# Designing a minibinder for a surface of mixed polarity

When nonpolar side chains lie among charged ones, a binder must cover the former without stripping water from the latter and leaving them unpaired. This was the problem posed by the IrrE N-terminal-like domain-containing protein from Bifidobacteriaceae, whose strands and loops presented leucine, isoleucine and proline beside aspartate and arginine.

Target sequence: MGLSIVSRDLPRDICGLYDDRHRLILLADWLSQRQRRCTLCHELIHARHHDPGCGTRYGIKCERRCRRETALALISPVDYGMAEEVYEGNTWMMAVELGVTVQVLSDYRQLLYDSGVCVQ

Starting minibinder, 64 residues: NLSIEEIIDIIFKYIKEFREQKKNGLLSNEQIKELADKVMAIFAPELSPELIEVFIKAFKSIIQ

Backbone model:
């Protein structure tokens, strides 16, 4: 069974979702270009892992992994470093330069933070 | 048999209809809650938990 990707008028606080039972990605049809790119990447990663979306605890771990993988897929360390140099950490300008949402950039920064802590 | 895409379209059509009928004073919040519960009961066996949560949120937005 292949993967289906459809866009519909979702509630404004839901950008997309992945449904493994139906191999379905559902995207909001009001997303900006950057939002769509980031959201689709996120849902494709769920699809790659066949994330079941079951249980609150298991679902939270799957979502955390997916956010990490999305950030790593969309932001390279080289591009990040260059953007940080140019924009001096301005979150909005860096997100625009990197072609991602502020949330994805924030997730990438969290990974850098955790890597420094996890070196322990 | 209905595809999941057809079911999604049907449920969003109900959401749109209930929103319009509330706007026109034809349905109360209590009536919408009852009708939404019935719509969800019909389709819940076909829906994943993720889809159920989306539709519940959408129905709640009508009465808020």
């Amino acid at each position: 069974m292949g993967l289906s990707i459809v866009s519909r008028d979702l509630p404004r606080d839901i950008c997309g979702l992945y449904d493994d039972r139906h191999r379905l990605i559902l995207l909001a049809d009001w997303l900006s270009q950057r939002q769509r790119r980031c959201t689709l990447c996120h849902e494709l990663i769920h699809a790659r892992h066949h994330d079941p979306g079951c249980g609150t605890r298991y679902g939270i771990k799957c979502e955390r992994r997916c956010r990490r993988e999305t950030a790593l897929a969309l932001i390279s360390p080289v591009d990040y470093g260059m953007a940080e140099e140019v924009y001096e950490g301005n979150t909005w300008m860096m997100a625009v330069e990197l072609g991602v949402t502020v949330q994805v950039l924030s997730d990438y920064r969290q990974l850098l933070y955790d890597s420094g802590v996890c070196v322990q | 048999n209905l595809s999941i895409e057809e079911i999604i379209d049907i449920i969003f059509k109900y959401i749109k209809e209930f929103r319009e009928q509330k706007k026109n004073g034809l349905l109360s919040n209590e009536q919408i809650k009852e009708l939404a519960d019935k719509v969800m009961a019909i389709f819940a066996p076909e829906l994943s938990p993720e889809l159920i949560e989306v539709f519940i949120k959408a129905f709640k937005s009508i009465i808020q």

On the binder's first helix, Ile4, Glu5 and Phe12 lay against target His22, Val6 and Leu10, respectively, while Asp9 paired with target Arg8. The end of the second helix and the following loop hydrogen-bonded to target Asp19, Arg21 and His22. The third helix covered target Pro11, Ile14 and Leu17 and formed a salt bridge with Asp13.

Each candidate was made from the best design so far, called the parent, and compared with it. All substitutions were in the binder. Both the structures and the outcomes judged from their interfaces were computed, not measured.

## The nonpolar contacts of the first and third helices

Ile4Leu was predicted to bind worse than the parent. Isoleucine had rested against target His22, but the leucine candidate could not be placed reliably. The two side chains have the same size and differ in branching, so shape may have mattered here beyond hydrophobicity alone.

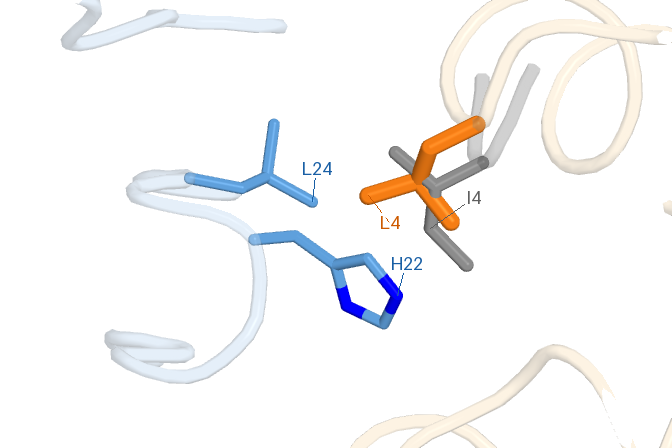
Ile4Leu near target His22 and Leu24, with the old side chain in gray, the new one in orange and target residues in blue. In every panel, a dashed line is a polar contact in that particular model; the text goes by what most predictions agree on, which may be fewer bonds.

Phe12Ser with Glu46Trp underperformed in silico. In the parent, the phenyl ring met target Leu10, and Glu46 made a backbone hydrogen bond to target His22. No dependable binding arrangement emerged. Either the loss of nonpolar cover or the arrival of a bulky indole could have been responsible.

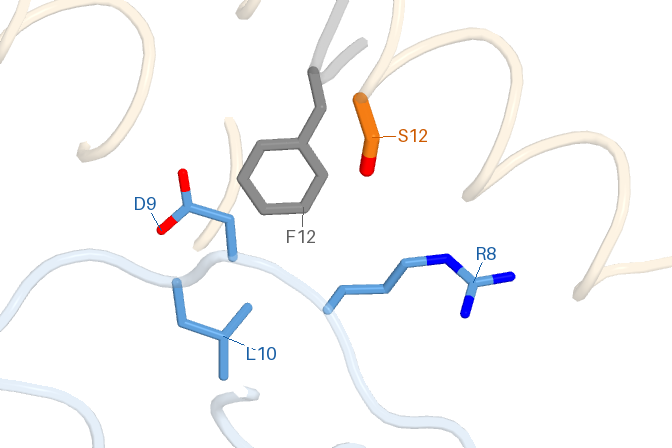
Phe12Ser beside target Arg8, Asp9 and Leu10.

The pair Glu50Gln and Val54Trp was computed to be unfavorable. Binder Glu50 had touched target Gly53, while Val54 sat against target Pro11, Ile14 and Leu17. Tryptophan may have been too large for that patch, but the candidate's position was uncertain, and a charge had been removed as well.

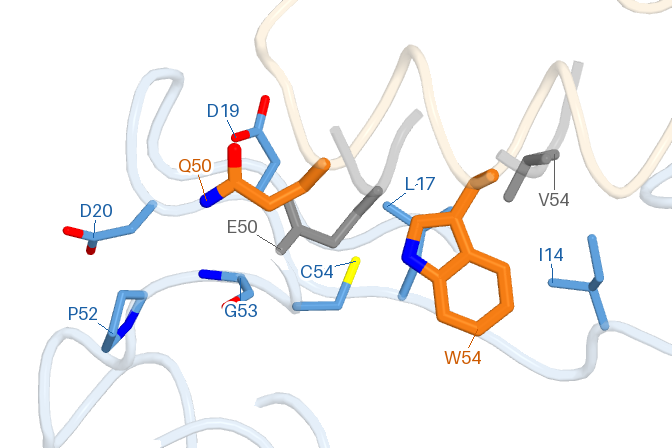
Glu50Gln and Val54Trp with nearby target residues, including Ile14, Leu17, Asp19 and Gly53.

Combining Phe12Gln with Val54His also gave worse predicted binding, and the resulting complex was too uncertain to interpret. Both substitutions put polar groups where the parent had met nonpolar target side chains, including Leu10 and Ile14. Burying such groups without hydrogen-bond partners would be expected to cost energy.

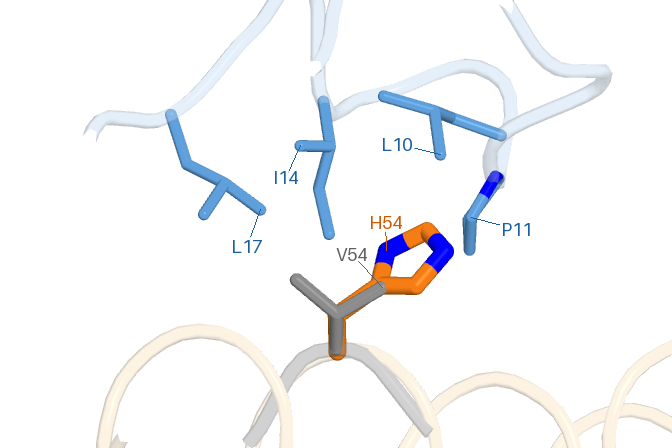
Val54His, laid onto the parent's pose, near target Leu10, Pro11, Ile14 and Leu17.

A candidate carrying Phe12Trp and Val54Tyr underperformed in silico. It enlarged both the side chain facing target Leu10 and the one facing Pro11, Ile14 and Leu17. Crowding was a plausible cause, although no trustworthy placement was available to confirm it.

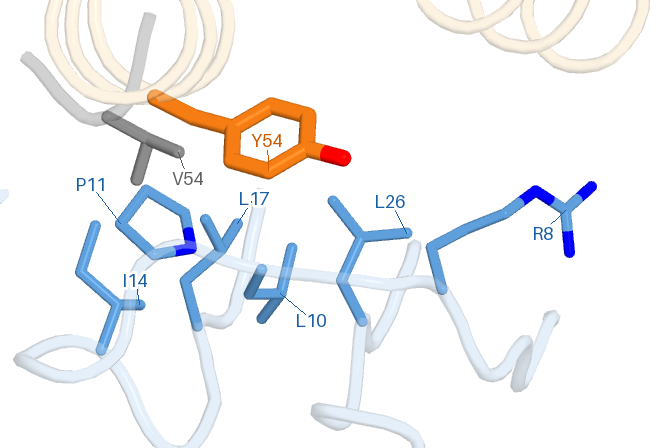
Val54Tyr among target residues including Leu10, Pro11, Ile14 and Leu17.

Phe43Tyr with Ala58Met outperformed the starting design in silico and became the parent. Alanine had only grazed target Pro11, whereas the longer, flexible methionine settled against its nonpolar ring. Binder position 43 made no lasting target contact before or after. Meanwhile, binder Phe12, Val54 and Lys57 lost their packing against target Leu10, Leu17 and Ile14, respectively. Methionine offered the more visible explanation, but an indirect contribution from tyrosine could not be excluded.

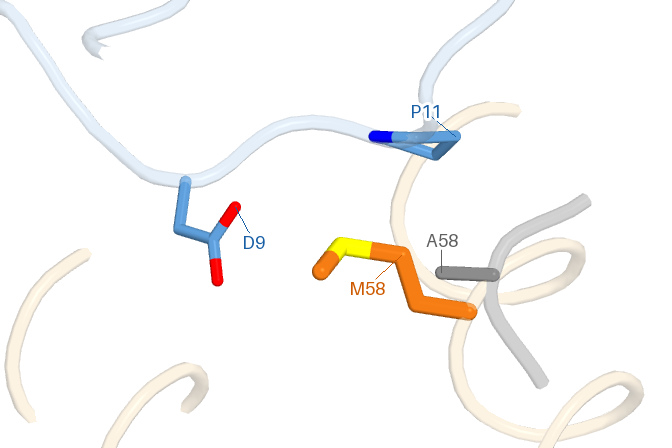
Ala58Met beside target Asp9 and Pro11.

## The polar contacts and their neighbors

Together, Glu46His and Lys57Glu were computed to be unfavorable. Histidine preserved the backbone hydrogen bond to target His22. Glutamate, however, lost lysine's salt bridge with target Asp13 and its contact with Pro11, and the backbone bond from binder Pro45 to target Arg21 also disappeared. Placing a negative charge near an aspartate was a likely source of the penalty.

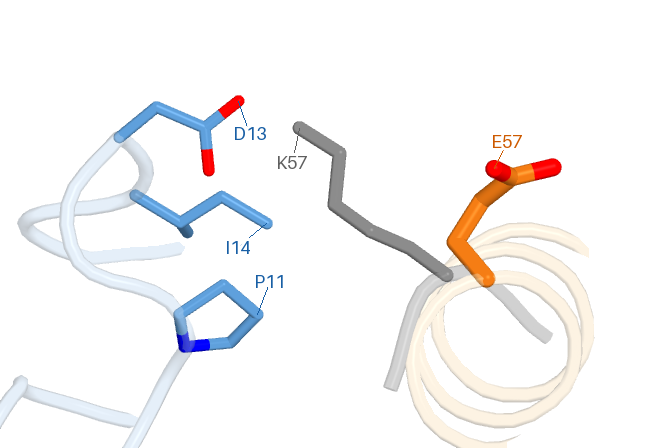
Lys57Glu near target Pro11, Asp13 and Ile14.

With Ile4Ser and Glu5Asn, the binder was predicted to bind far worse. The original side chains had covered target His22 and Val6, and their shorter, polar replacements yielded no credible complex. Lost packing may explain this, since even glutamate has methylene groups that can lie against a valine.

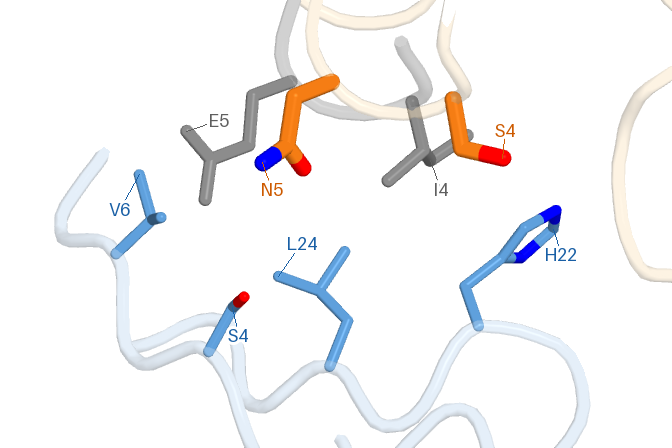
Ile4Ser and Glu5Asn with target Ser4, Val6, His22 and Leu24.

Glu5His plus Asp9Leu was computed to be strongly unfavorable. Binder Glu5 had contacted target Val6, and binder Asp9 had formed the salt bridge with target Arg8, which leucine cannot do. The new geometry was unresolved, but removing both carboxylates plausibly left the helix poorly matched to this strand.

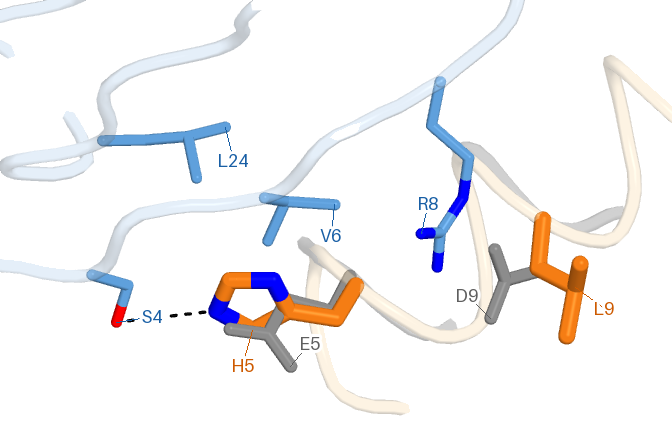
Glu5His and Asp9Leu with target Ser4, Val6, Arg8 and Leu24.

Predicted binding worsened with Ile8Val and Glu46Ser. Isoleucine had brushed target Arg8 and Leu24, whereas valine reached only Leu24. Serine kept the backbone bond to target His22, and binder Glu5 gained contact with target Ser4. These small changes did not clearly explain the result.

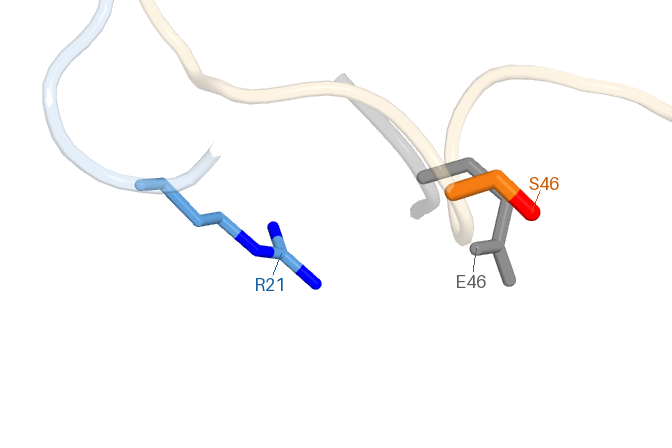
Glu46Ser beside target Arg21.

Ile56Thr left predicted binding about the same and was not carried forward. Neither side chain consistently touched the target, which probably explains why the added polarity mattered little.

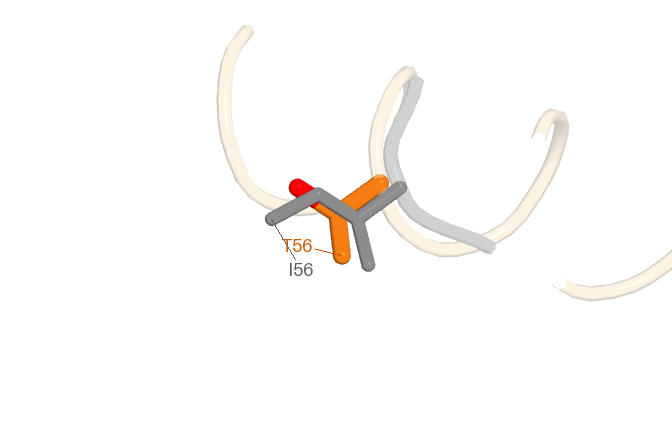
Ile56Thr, with no target residue close enough to be drawn.

Asp9Glu with Phe12Tyr was computed to be roughly neutral, so the parent stayed. Binder Phe12 had by now been lying against target Arg8 and Asp9. Tyrosine kept the arginine contact and hydrogen-bonded to the backbone of target Asp9, while binder Met58 gained contact with target Asp9 and Leu10. However, the longer Glu9 lost the salt bridge to target Arg8, and binder Glu5 left target Val6. The gains and losses may have cancelled.

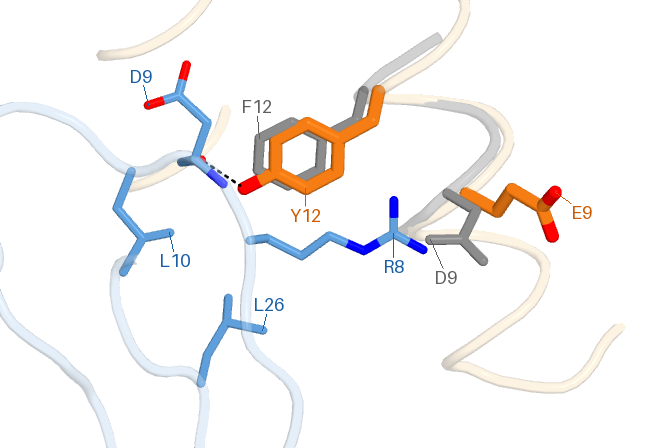
Asp9Glu and Phe12Tyr near target Arg8, Asp9, Leu10 and Leu26.

## The face of the third helix

The candidate with Glu50Leu and Val54Trp was predicted to bind worse. Binder position 50 exchanged contact with target Gly53 for Asp19, and tryptophan pressed against target Ile14 and Leu17, which valine only skimmed in this parent. Binder Ile8, Phe12 and Ser48 gained packing, but Lys57 left target Pro11 and binder Pro45 lost its bond to target Arg21. The large ring may have bought new contacts at the expense of overall fit.

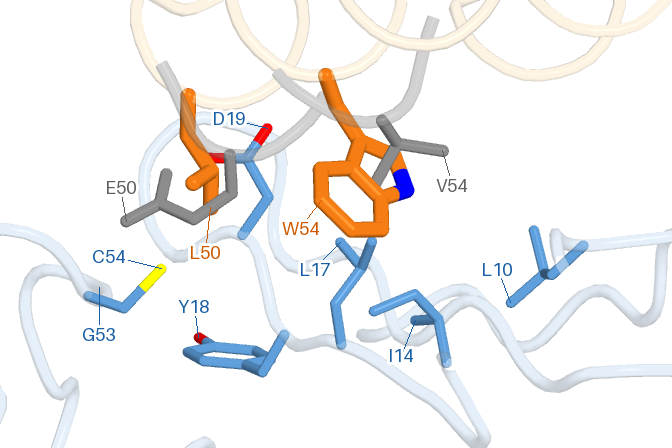
Glu50Leu and Val54Trp with target residues including Ile14, Leu17, Asp19 and Gly53.

Pairing Glu50Leu with Lys57Arg was computed to be favorable, and both substitutions entered the parent. Leucine again lay against target Asp19, while arginine maintained the Pro11 contact and Asp13 salt bridge. Binder Ile8, Ser48 and Leu51 gained packing against target Leu24, Arg21 and Asp19, respectively, although binder Pro45 lost its backbone bond. Removing a negative charge near target Asp19 may have allowed a closer approach, and arginine's broad charged group may have suited Asp13.

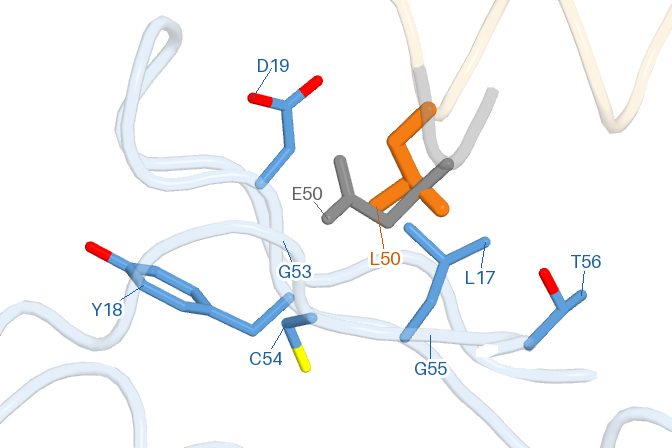
Glu50Leu near target residues including Leu17, Tyr18, Asp19 and Gly53.

The reversal Leu50Glu, accompanied by Ser61Glu, underperformed in silico. Binder Glu50 hydrogen-bonded to the backbone of target Gly53 and Cys54, and the bond from binder Pro45 returned, but the packing just gained by Ile8, Ser48 and Leu51 vanished. Binder Glu61 only grazed target Pro11, where serine had made no stable contact. This suggested that the packing was worth more than the hydrogen bonds, though the extra charge at position 61 might also have hurt.

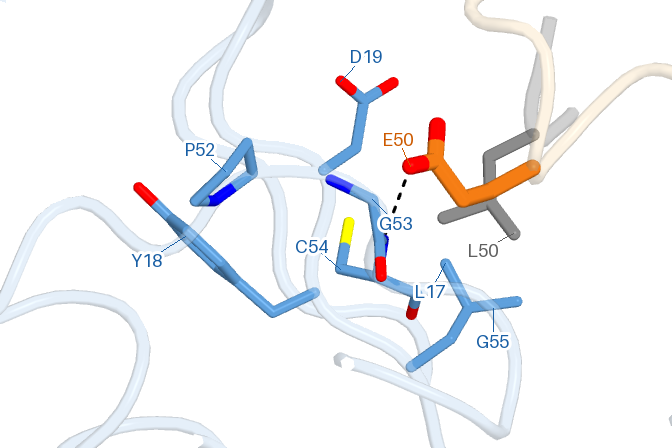
Leu50Glu near target residues including Asp19, Gly53 and Cys54.

Val54Leu alone was predicted to bind better and was carried forward. In the parent, valine made only a glancing contact with target Leu17. Leucine, one carbon larger, reached target Leu10 and Pro11. The gain belonged to this single substitution, probably because it filled nonpolar space without the rigid bulk of the rings tried there earlier.

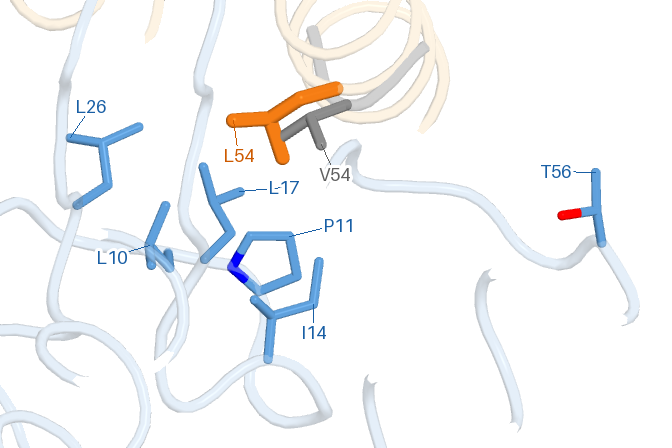
Val54Leu among target residues including Leu10, Pro11, Ile14 and Leu17.

## The connecting loop and the first helix

Ile8Asn with Ser48Lys underperformed by a wide margin in silico. Binder Ile8 had rested on target Leu24, while Ser48 hydrogen-bonded to target Asp19 and lay against Arg21. The candidate had no well-defined placement. An amide would suit the leucine poorly, and lysine, despite complementing aspartate in charge, may have been too long or too near the arginine.

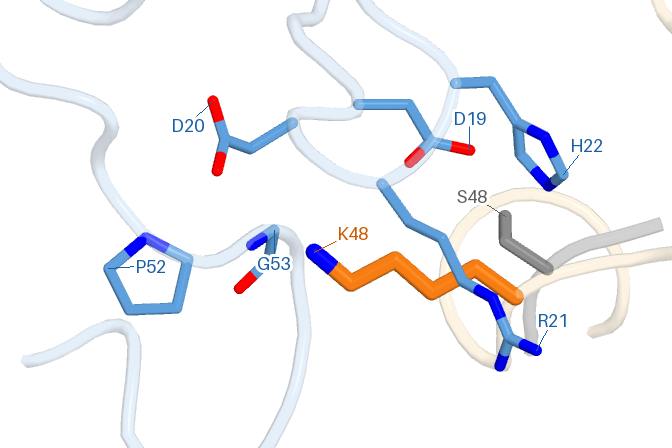
Ser48Lys near target residues including Asp19, Asp20, Arg21 and His22.

Phe12Glu with Ser48Tyr was predicted to bind far worse, and it too lacked a reliable complex. A carboxylate replaced the ring that had covered target Arg8 and Leu10, and a bulky phenol replaced the serine bonded to target Asp19. Tyrosine holds its hydroxyl much farther from the backbone, so either substitution could have disrupted the fit.

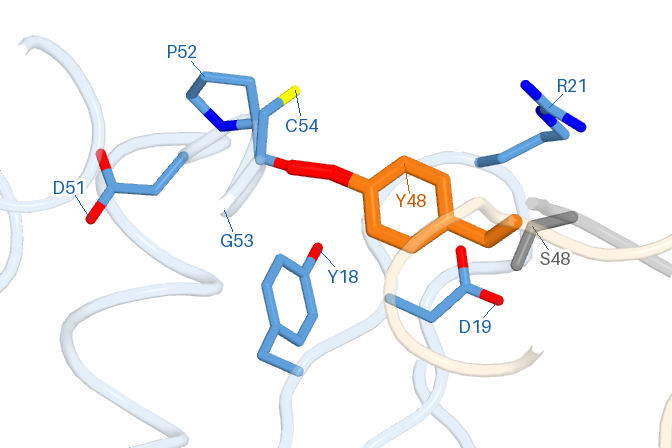
Ser48Tyr near target residues including Tyr18, Asp19 and Arg21.

## The interface as a whole

The best design carried Phe43Tyr, Glu50Leu, Val54Leu, Lys57Arg and Ala58Met. It was predicted to bind far better than the start, with a confidently modelled interface.

Final sequence: NLSIEEIIDIIFKYIKEFREQKKNGLLSNEQIKELADKVMAIYAPELSPLLIELFIRMFKSIIQ

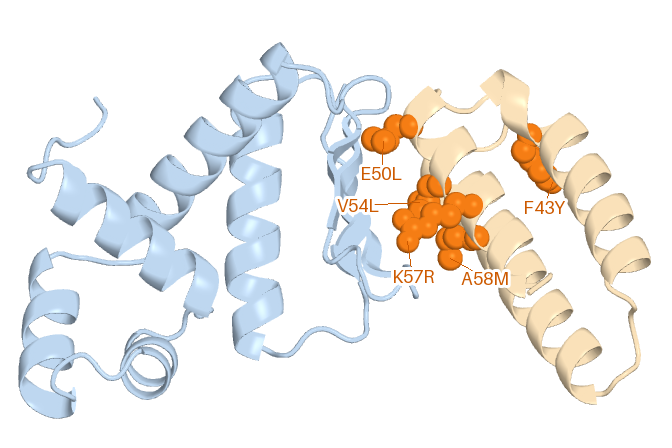
The whole final complex, with the target in pale blue, the binder in pale orange and side chains that differ from the start as orange spheres.

On the binder's third helix, the predictions favored medium-sized nonpolar side chains: Leu54 against target Leu10 and Pro11, Met58 against target Pro11, and Leu50 and Leu51 against target Asp19. They also favored a positive residue at position 57, opposite target Asp13. Of the retained substitutions, only Val54Leu was tested alone.

Elsewhere, the predictions favored keeping binder Ile4 and Ile8 against target His22 and Leu24, Glu5 beside target Ser4 and Val6, and phenylalanine or perhaps tyrosine at position 12. Binder Asp9 and Arg19 complemented target Arg8 and Asp9, respectively, and the binder's small Ser48 supplied a hydrogen bond to target Asp19.

The predictions disfavored rings at binder position 54, acidic residues at 50 or 57, large residues at 48, and small or polar replacements for the first helix's nonpolar contacts. Those cautions rested on paired substitutions, so they described the combinations more securely than any single residue.